# Exploring a minibinder's interface with MutT

The target is the DNA mismatch repair protein MutT from Vibrionaceae.

Target sequence: MGPRISVRAVFYNQDHILLCKHQDERGFWYITPGGGVEHGETLEDTFHRELMEEIGLKATMGDVLCIRDLISDRSPTPYLPEHFHQIEIFVEGKTPNFINTASKLDPAQIGYEWVPLERLDNILFFPAELVEMFKNREFSTIYQGHKL

Starting binder sequence: SKEEDIKFVISFLKSFLDILDQIPSEELDQAKQYSQMSLRSVEKDGEKISRRRLRNLARFLVKRYQPMIAKLSPELGERVLKLGEEAEEHFSR

Predicted structure:
């Protein structure tokens, strides 16, 4: 079985980044919106599908910001399955428009939030290995490889 | 054995968390959350986590957070270096 490919959307608004918030037995953790490419999809198709599914968001896909390998056998995150291998493609997200009519959510029930960049060191953020790059908005090298 | 590896890593994570708890600083919030998440994962599913990944977890925590801890408390930063040495010794067997 070949590696999975995922598309992750990066939205900045001033000094904030848009993250999906999750809670399970591991506690609260945050990840960029996005998900796996399905058979027959372009990266842009995946971008639009996943944003609508996860947070009811319409947006424009911009340029590729970076690409990394996520390989569980080399990862410090013990919750990943054995032999998990994913190529993650991070793309710029532009002009976010939240169109979910149920988006009048209770304040405690939003599955996403704008998080201040200074707080990325204070939360459990994924990709944890790239925190400094996202915090500083520095995407000078497209291919990041596998970082530990 | 796998049982010995799991037992070692649980002890390592608890010691690491004890060190973090002695430093009342928001700068270590991520380290605490990462370590707590890791502890729960190893306690629940350690049998499914390879020896290589258990070693990499210990290495990552020391590499990433020891400098931050040492900046806030040189004594506790040295304790983290000793934990890292213990992990290297354990996984070299």
């Amino acid at each position: 079985m070949g590696p999975r490919i995922s598309v992750r959307a990066v939205f900045y608004n001033q000094d904030h980044i848009l993250l999906c918030k999750h809670q399970d037995e591991r506690g609260f953790w945050y990840i960029t919106p996005g998900g796996g490419v399905e058979h027959g999809e372009t990266l842009e198709d995946t971008f639009h599908r996943e944003l609508m599914e996860e947070i009811g968001l319409k947006a424009t896909m911009g340029d590729v910001l970076c690409i990394r390998d996520l390989i569980s056998d080399r990862s410090p995150t013990p919750y990943l399955p054995e032999h998990f291998h994913q190529i993650e493609i991070f793309v710029e997200g532009k002009t976010p428009n939240f169109i979910n009519t149920a988006s009048k959510l209770d304040p405690a029930q939003i599955g996403y939030e704008w998080v201040p960049l200074e707080r990325l060191d204070n939360i459990l953020f994924f990709p944890a290995e790239l925190v400094e790059m996202f915090k500083n908005r520095e995407f000078s090298t497209i291919y990041q490889g596998h970082k530990l | 054995s796998k049982e010995e590896d799991i037992k070692f890593v649980i002890s390592f994570l608890k010691s690491f968390l004890d060190i973090l708890d002695q430093i009342p600083s928001e700068e270590l919030d991520q380290a605490k959350q990462y370590s707590q998440m890791s502890l729960r994962s190893v306690e629940k599913d350690g049998e499914k986590i390879s020896r290589r990944r258990l070693r990499n977890l210990a290495r990552f925590l020391v590499k990433r957070y020891q400098p931050m801890i040492a900046k806030l408390s040189p004594e506790l930063g040295e304790r983290v270096l000793k934990l890292g040495e213990e992990a290297e010794e354990h996984f070299s067997r």

Every structure and binding effect described here was predicted by computer, not measured.

## Helix 2 and its surroundings

The first variant changed M to F at position 37, on the binder's second helix, where the methionine lay against the target's R26, Y79, L124 and F126. The predicted call: better, making this the incumbent, the design to beat. The phenylalanine traded target F126 for W29, and binder R40 and S41 picked up contacts with target R26. A flat, rigid ring probably suited this largely aromatic patch better than a flexible chain.

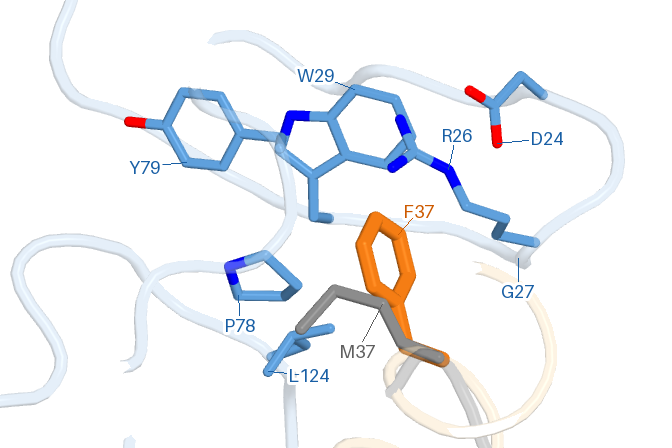
M to F at position 37 near target R26, W29, Y79 and L124, with the old side chain gray, the new one orange and target residues blue. Here and below, any dashes link polar atoms that lie close in one sampled model; only those that persist from model to model count as bonds in the text.

Next came P to L at position 24 and E to D at position 26, in the loop before helix 2. The proline had no lasting target contact, while the glutamate's backbone hydrogen-bonded to target N122. Predicted binding was about flat against the incumbent, which stayed. The leucine found no partner and the aspartate kept the backbone bond, which presumably cared little about side-chain length.

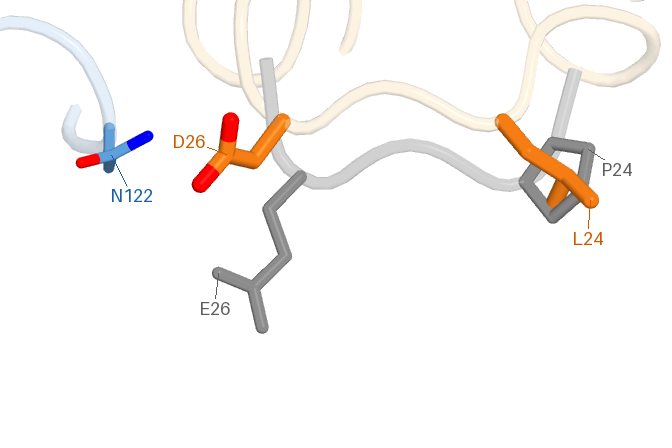
E to D at position 26 and P to L at position 24, with target N122.

Another variant paired E to H at position 26, that same N122 contact, with L to F at position 57, where the helix 3 leucine only grazed target P76. The prediction was that this mutant should bind much as the incumbent did, so neither mutation was kept. The histidine preserved the backbone bond, and the phenylalanine settled against target P76 and P78. The added contact brought no evident gain.

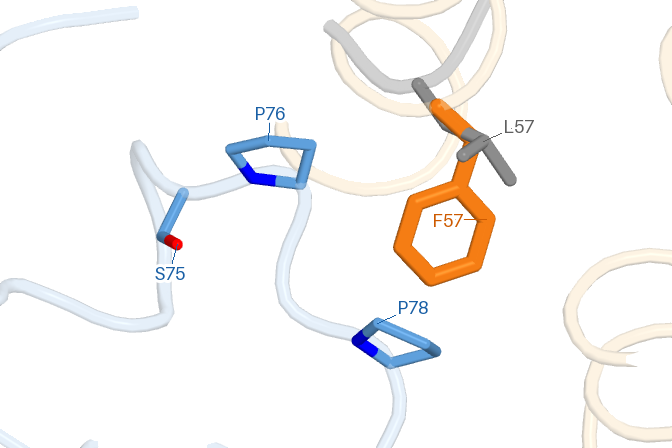
L to F at position 57, with target S75, P76 and P78.

## Helix 2 along the target's R26 and N122 loops

F to S at position 37 came with R to A at position 40. The ring had occupied the patch around target W29, and the arginine had leaned on target R26 and hydrogen-bonded to its backbone. If I had to sum up the prediction in a word, it'd be worse. The serine hydrogen-bonded to target Y79 but lost W29 and L124, while the alanine made no lasting contact. The pair, which was dropped, probably gave up too much buried surface.

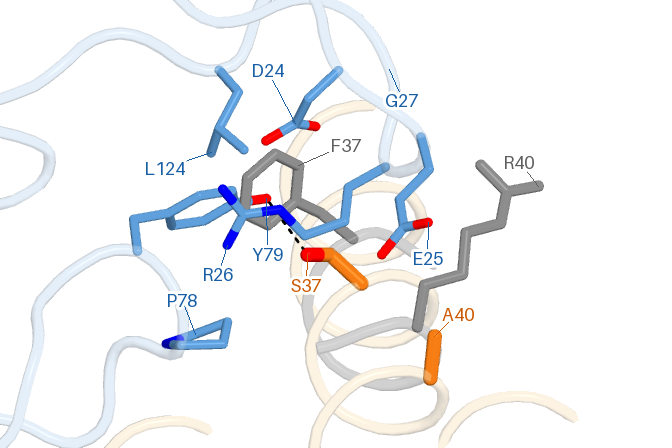
F to S at position 37 and R to A at position 40, with target R26, Y79 and L124.

The next mutations were Q to L at position 33 and S to T at position 41. The glutamine had hydrogen-bonded to the backbone of target N122; the serine had bonded to target R26 and touched P78. Predicted affinity went up, and this became the incumbent. The leucine rested on target I123, the threonine kept the serine's contacts, and binder D29 gained a hydrogen bond to target N122. A snug nonpolar contact at 33 may have helped, though the threonine could share the credit.

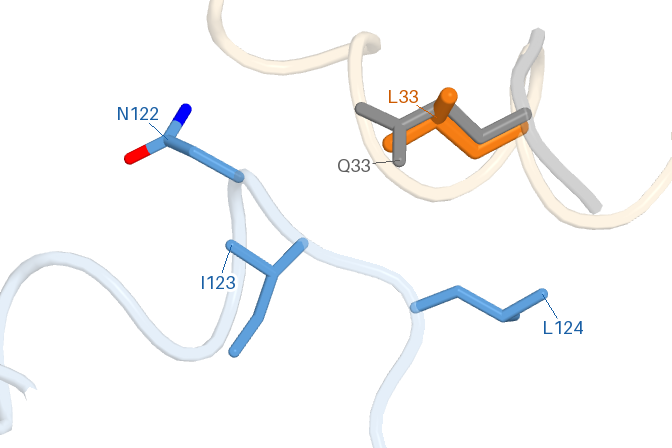
Q to L at position 33, with target N122, I123 and L124.

Then came D to E at position 29, which had hydrogen-bonded to target N122, and F to E at position 37, the ring among target R26, W29, P78, Y79 and L124. This variant showed greatly reduced predicted binding and was discarded. Binder E29 lost the hydrogen bond, and E37 retained only target R26 and Y79. A carboxylate was probably a poor tenant for so greasy a patch, even beside an arginine.

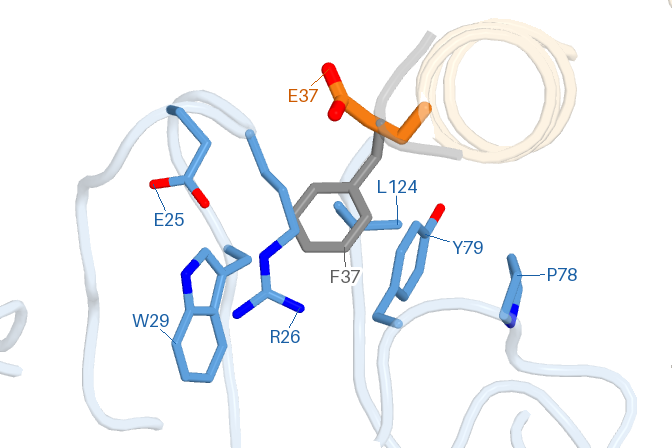
F to E at position 37, with target R26, W29, Y79 and L124.

R to Y at position 40 was tried with T to I at position 41. Both old residues touched target R26, the threonine through a hydrogen bond, and the threonine also met P78. The computed call: worse, so the incumbent held. The tyrosine added contact with target E25 and the isoleucine with Y79, but the hydrogen bond vanished. Extra bulk may have been poor compensation for a hydroxyl that paired with the target's arginine.

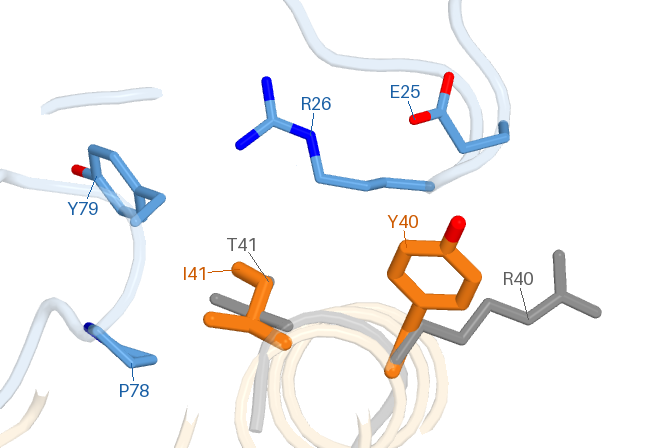
T to I at position 41 and R to Y at position 40, with target E25, R26, P78 and Y79.

## Helix 3 and the loop before it

The following variant combined I to Y at position 49, a loop residue that brushed target E82, with F to S at position 60, a helix 3 ring against target P76, E129 and L148. Modelled binding was down relative to the incumbent, and both were dropped. The tyrosine only skimmed target P78, while the serine touched S75 in place of the ring's partners. Losing that broad packing was a plausible cause, though the tyrosine may also have contributed.

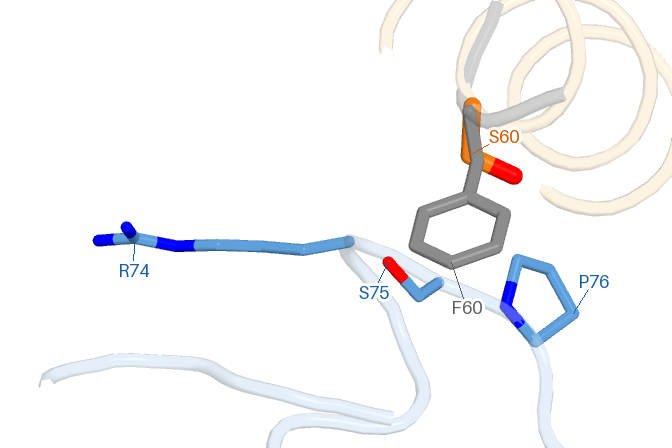
F to S at position 60, with the old binder laid onto the new pose beside target R74, S75 and P76.

R to K at position 40 arrived with R to L at position 52. The first arginine lay against target R26, and the second, on helix 3, sat near the like charge of target R74. By prediction, this mutant should bind more tightly, and it took over as incumbent. The lysine kept the R26 contact, while the leucine lightly touched target D73. Relief of charge repulsion was a likely reason, although neither mutation was tested alone.

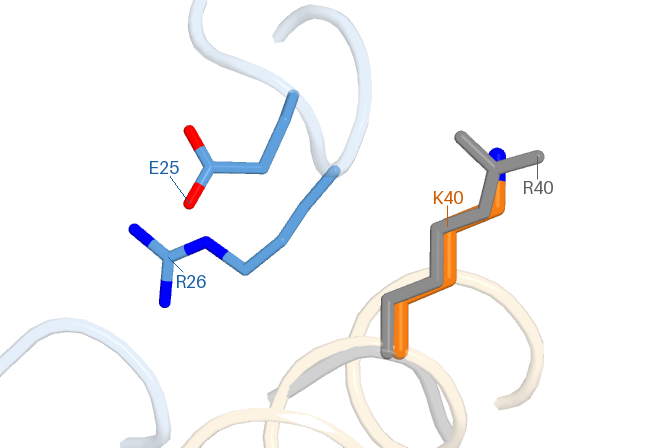
R to K at position 40, with target E25 and R26.

Next were K to E at position 7, on helix 1 with no persistent target contact, and I to M at position 49, which grazed target E82. In a word, the prediction was better, and both mutations joined the incumbent. Neither new side chain did more at the interface than its predecessor. Nearby, binder K48 met target E82, and binder S50 moved its hydrogen bonding from target E82 to the D73 backbone. The contacts offered no clear explanation for the gain.

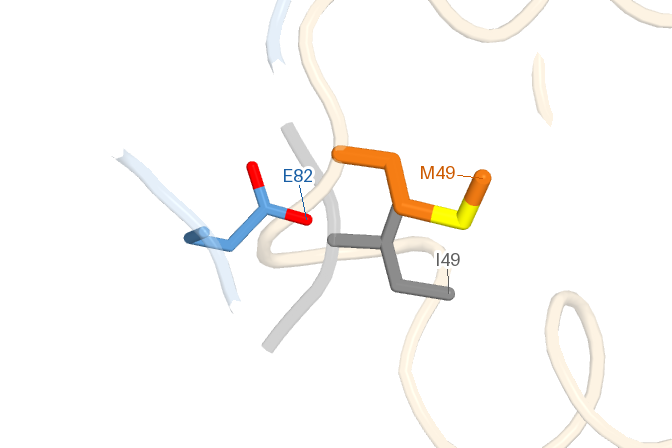
I to M at position 49, with target E82.

On helix 3, R to H at position 53 was paired with R to Q at position 59. Binder R53 had hydrogen-bonded to the backbones of target S72, T77 and L80 and formed a salt bridge with E82; binder R59 had rested on target L148. Predicted affinity fell sharply, leaving the incumbent in place. The histidine bonded to target S72 and E82 but lost T77 and L80, and the glutamine lost touch with the target. Histidine probably lacked the reach and hydrogen-bond donors to hold this loop as arginine had.

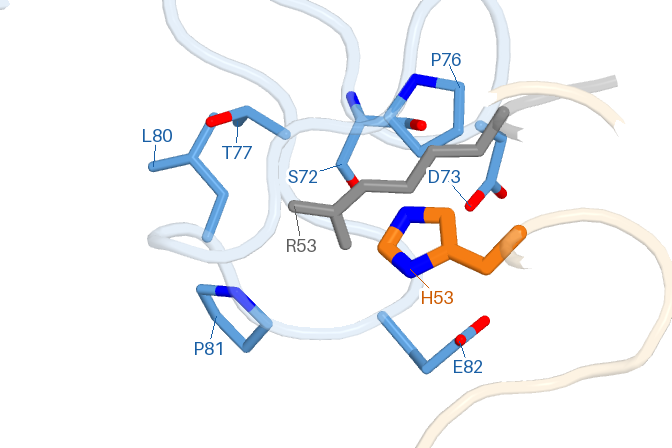
R to H at position 53, with target S72, T77, L80 and E82.

## The nonpolar face of helix 2

Y to V at position 34 was made alone. The tyrosine had hydrogen-bonded to the backbone of target P76 and nestled among P78, L124 and F126. The variant showed far weaker predicted binding and was set aside. The valine reached only target L124. It was apparently too short to bridge the two target loops, and it had no hydroxyl to offer.

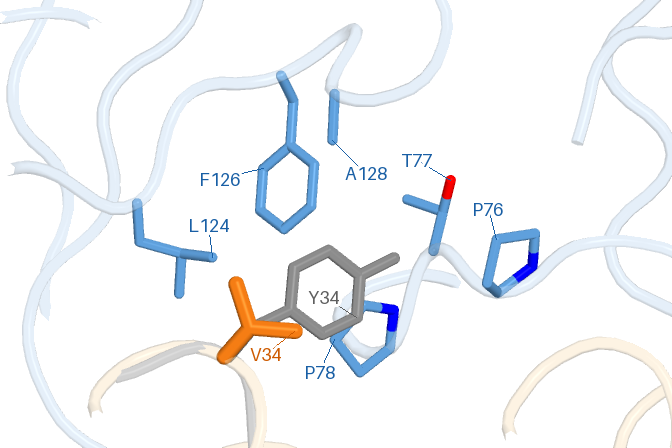
Y to V at position 34, with target P76, P78, L124 and F126.

F to S at position 37 returned, now with K to E at position 48, at the end of helix 2. The ring had spanned the patch from target R26 to L124, and the lysine had touched target E82. The predicted call: far worse, so neither was kept. The serine only skimmed target R26, P78 and L124, and the glutamate was barely in reach of E82. An emptied patch and a new acid near an acid could both have hurt.

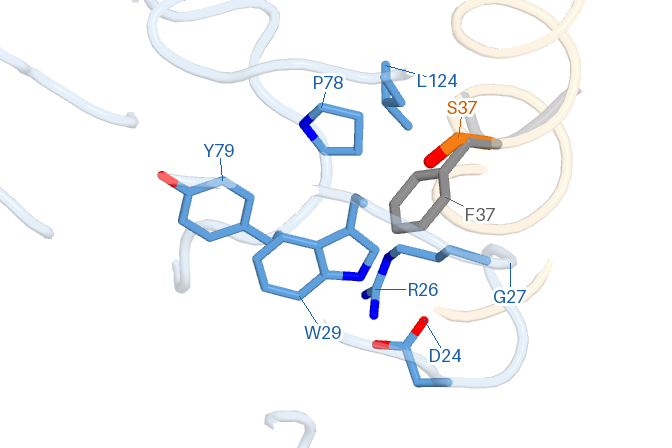
F to S at position 37, with target R26, W29, P78, Y79 and L124.

E to N at position 26, the backbone link to target N122, accompanied L to M at position 33, the contact with target I123. Computed binding was down, and the incumbent stood. Both new residues kept those contacts, but binder D29 lost its hydrogen bond to target N122, and binder Q30 its backbone bond to target D121. Leucine's branched shape may have seated this end of the helix better, though the asparagine could not be ruled out.

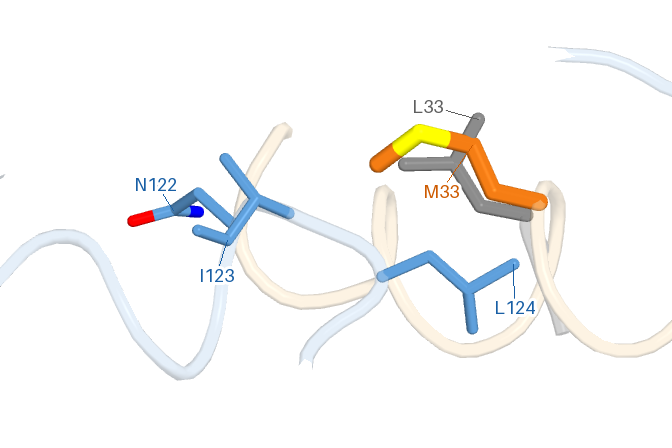
L to M at position 33, with target N122, I123 and L124.

## Across helices 2 and 3

M to Y at position 49 was combined with F to Y at position 60. The methionine had brushed target E82, and the phenylalanine had lain against target P76, A128, E129 and L148. According to the prediction, this mutant should bind much less tightly, and it was rejected. Binder Y49 hydrogen-bonded to the target's P78 backbone, Y60 lost target A128, and binder Q30 lost its bonds to target L120 and I123. Either tyrosine may have nudged the binder out of position.

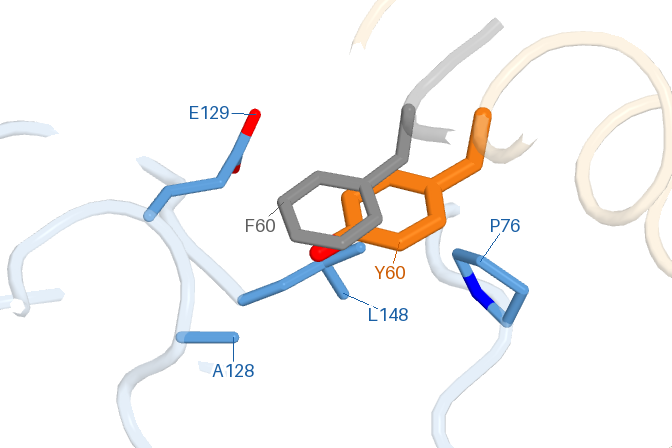
F to Y at position 60, with target P76, A128, E129 and L148.

Then came L to S at position 33 and L to M at position 52, leucines that in the incumbent rested on target I123 and R74, respectively. My one-word summary of the prediction would be worse, and both leucines stayed. The methionine kept target R74, but the serine lost I123 and only grazed L124, while binder D29 let go of target N122. This again suggested that leucine helped seat the start of helix 2.

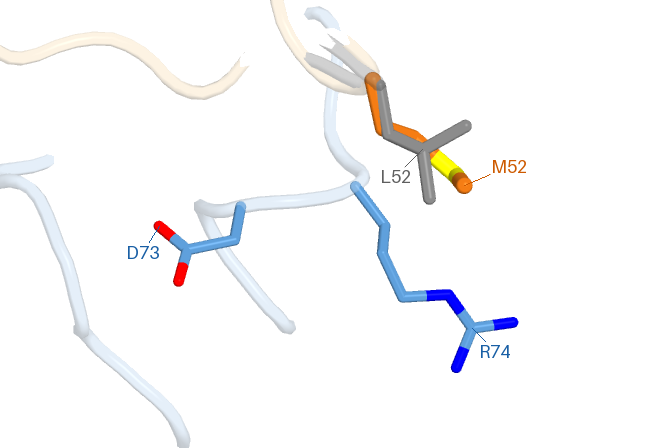
L to M at position 52, with target D73 and R74.

E to D at position 26 reappeared alongside D to N at position 29. Both old residues had hydrogen-bonded to target N122, the glutamate through its backbone. Predicted affinity went down, so the incumbent remained. The asparagine bonded to both the side chain and backbone of target N122, but binder D26 lost its bond there, and binder Q30 its backbone bond to target D121. The aspartate had been tolerated earlier, which cast some suspicion on the asparagine or the combination.

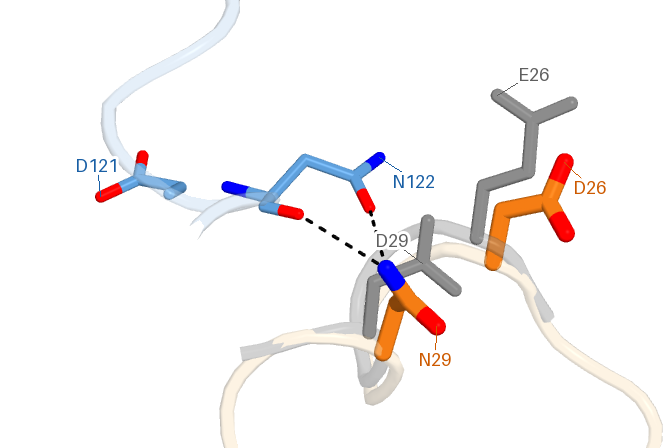
D to N at position 29 and E to D at position 26, with target D121 and N122.

F to W at position 37 was tried with T to I at position 41. The phenylalanine had filled the patch around target W29, and the threonine had hydrogen-bonded to target R26. The variant showed sharply reduced predicted binding and was not kept. The tryptophan exchanged target G27 for F126, and the isoleucine again forfeited the hydrogen bond. Crowding, the missing hydroxyl or both may have been responsible.

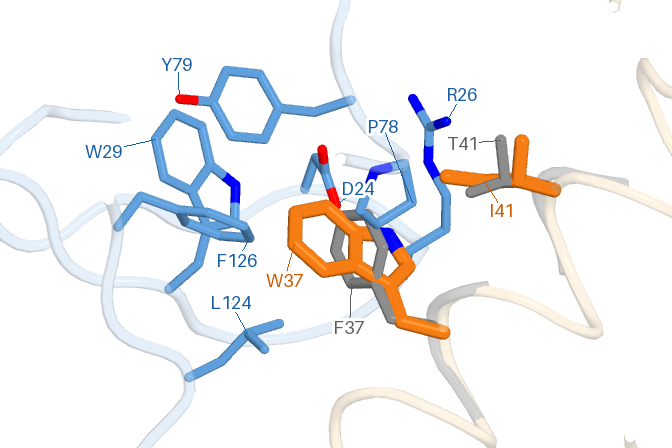
F to W at position 37 and T to I at position 41, with target R26, W29, P78, Y79 and F126.

## The interface as a whole

The best design was the variant that introduced E7 and M49, which also carried L33, F37, K40, T41 and L52. It was predicted to bind far better than the starting design, with a confidently modelled interface.

Final binder sequence: SKEEDIEFVISFLKSFLDILDQIPSEELDQAKLYSQFSLKTVEKDGEKMSRLRLRNLARFLVKRYQPMIAKLSPELGERVLKLGEEAEEHFSR

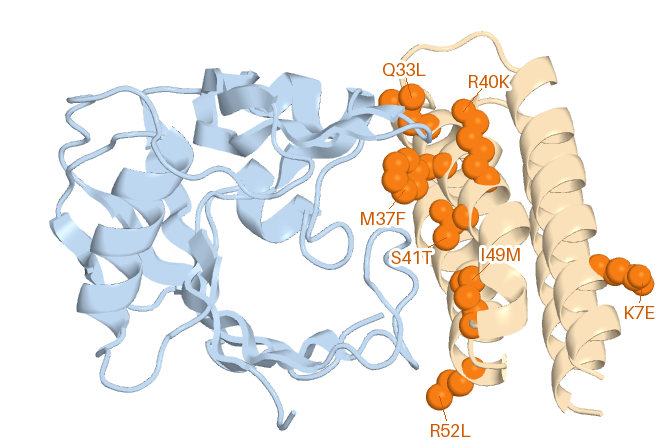
The final complex, with the target pale blue, the binder pale orange and side chains that differ from the start as orange spheres.

The predictions favored an aromatic core on the binder's helix 2: tyrosine at 34 to bridge the target's P76 and L124 loops, and phenylalanine at 37 against target R26, W29 and Y79. These positions had the cleanest evidence, since each was mutated alone. Around them, the favored design had leucine at 33 on target I123, a small hydroxyl side chain at 41 for target R26, and D29 and Q30 bonding to the target's L120 to I123 stretch.

On helix 3, the predictions favored arginine at 53 for the target's S72 to E82 loop, phenylalanine at 60 against target P76 and L148, and uncharged leucine at 52 beside target R74. These preferences were less certain because they came from paired mutations.

Variants were predicted to fare worse with valine at 34, small or acidic residues at 37, isoleucine at 41, histidine at 53 or tyrosine at 49, and when L33 or F60 was replaced. Bulk alone was no advantage: the predictions favored side chains that fitted the nonpolar patches while preserving the hydrogen bonds around them.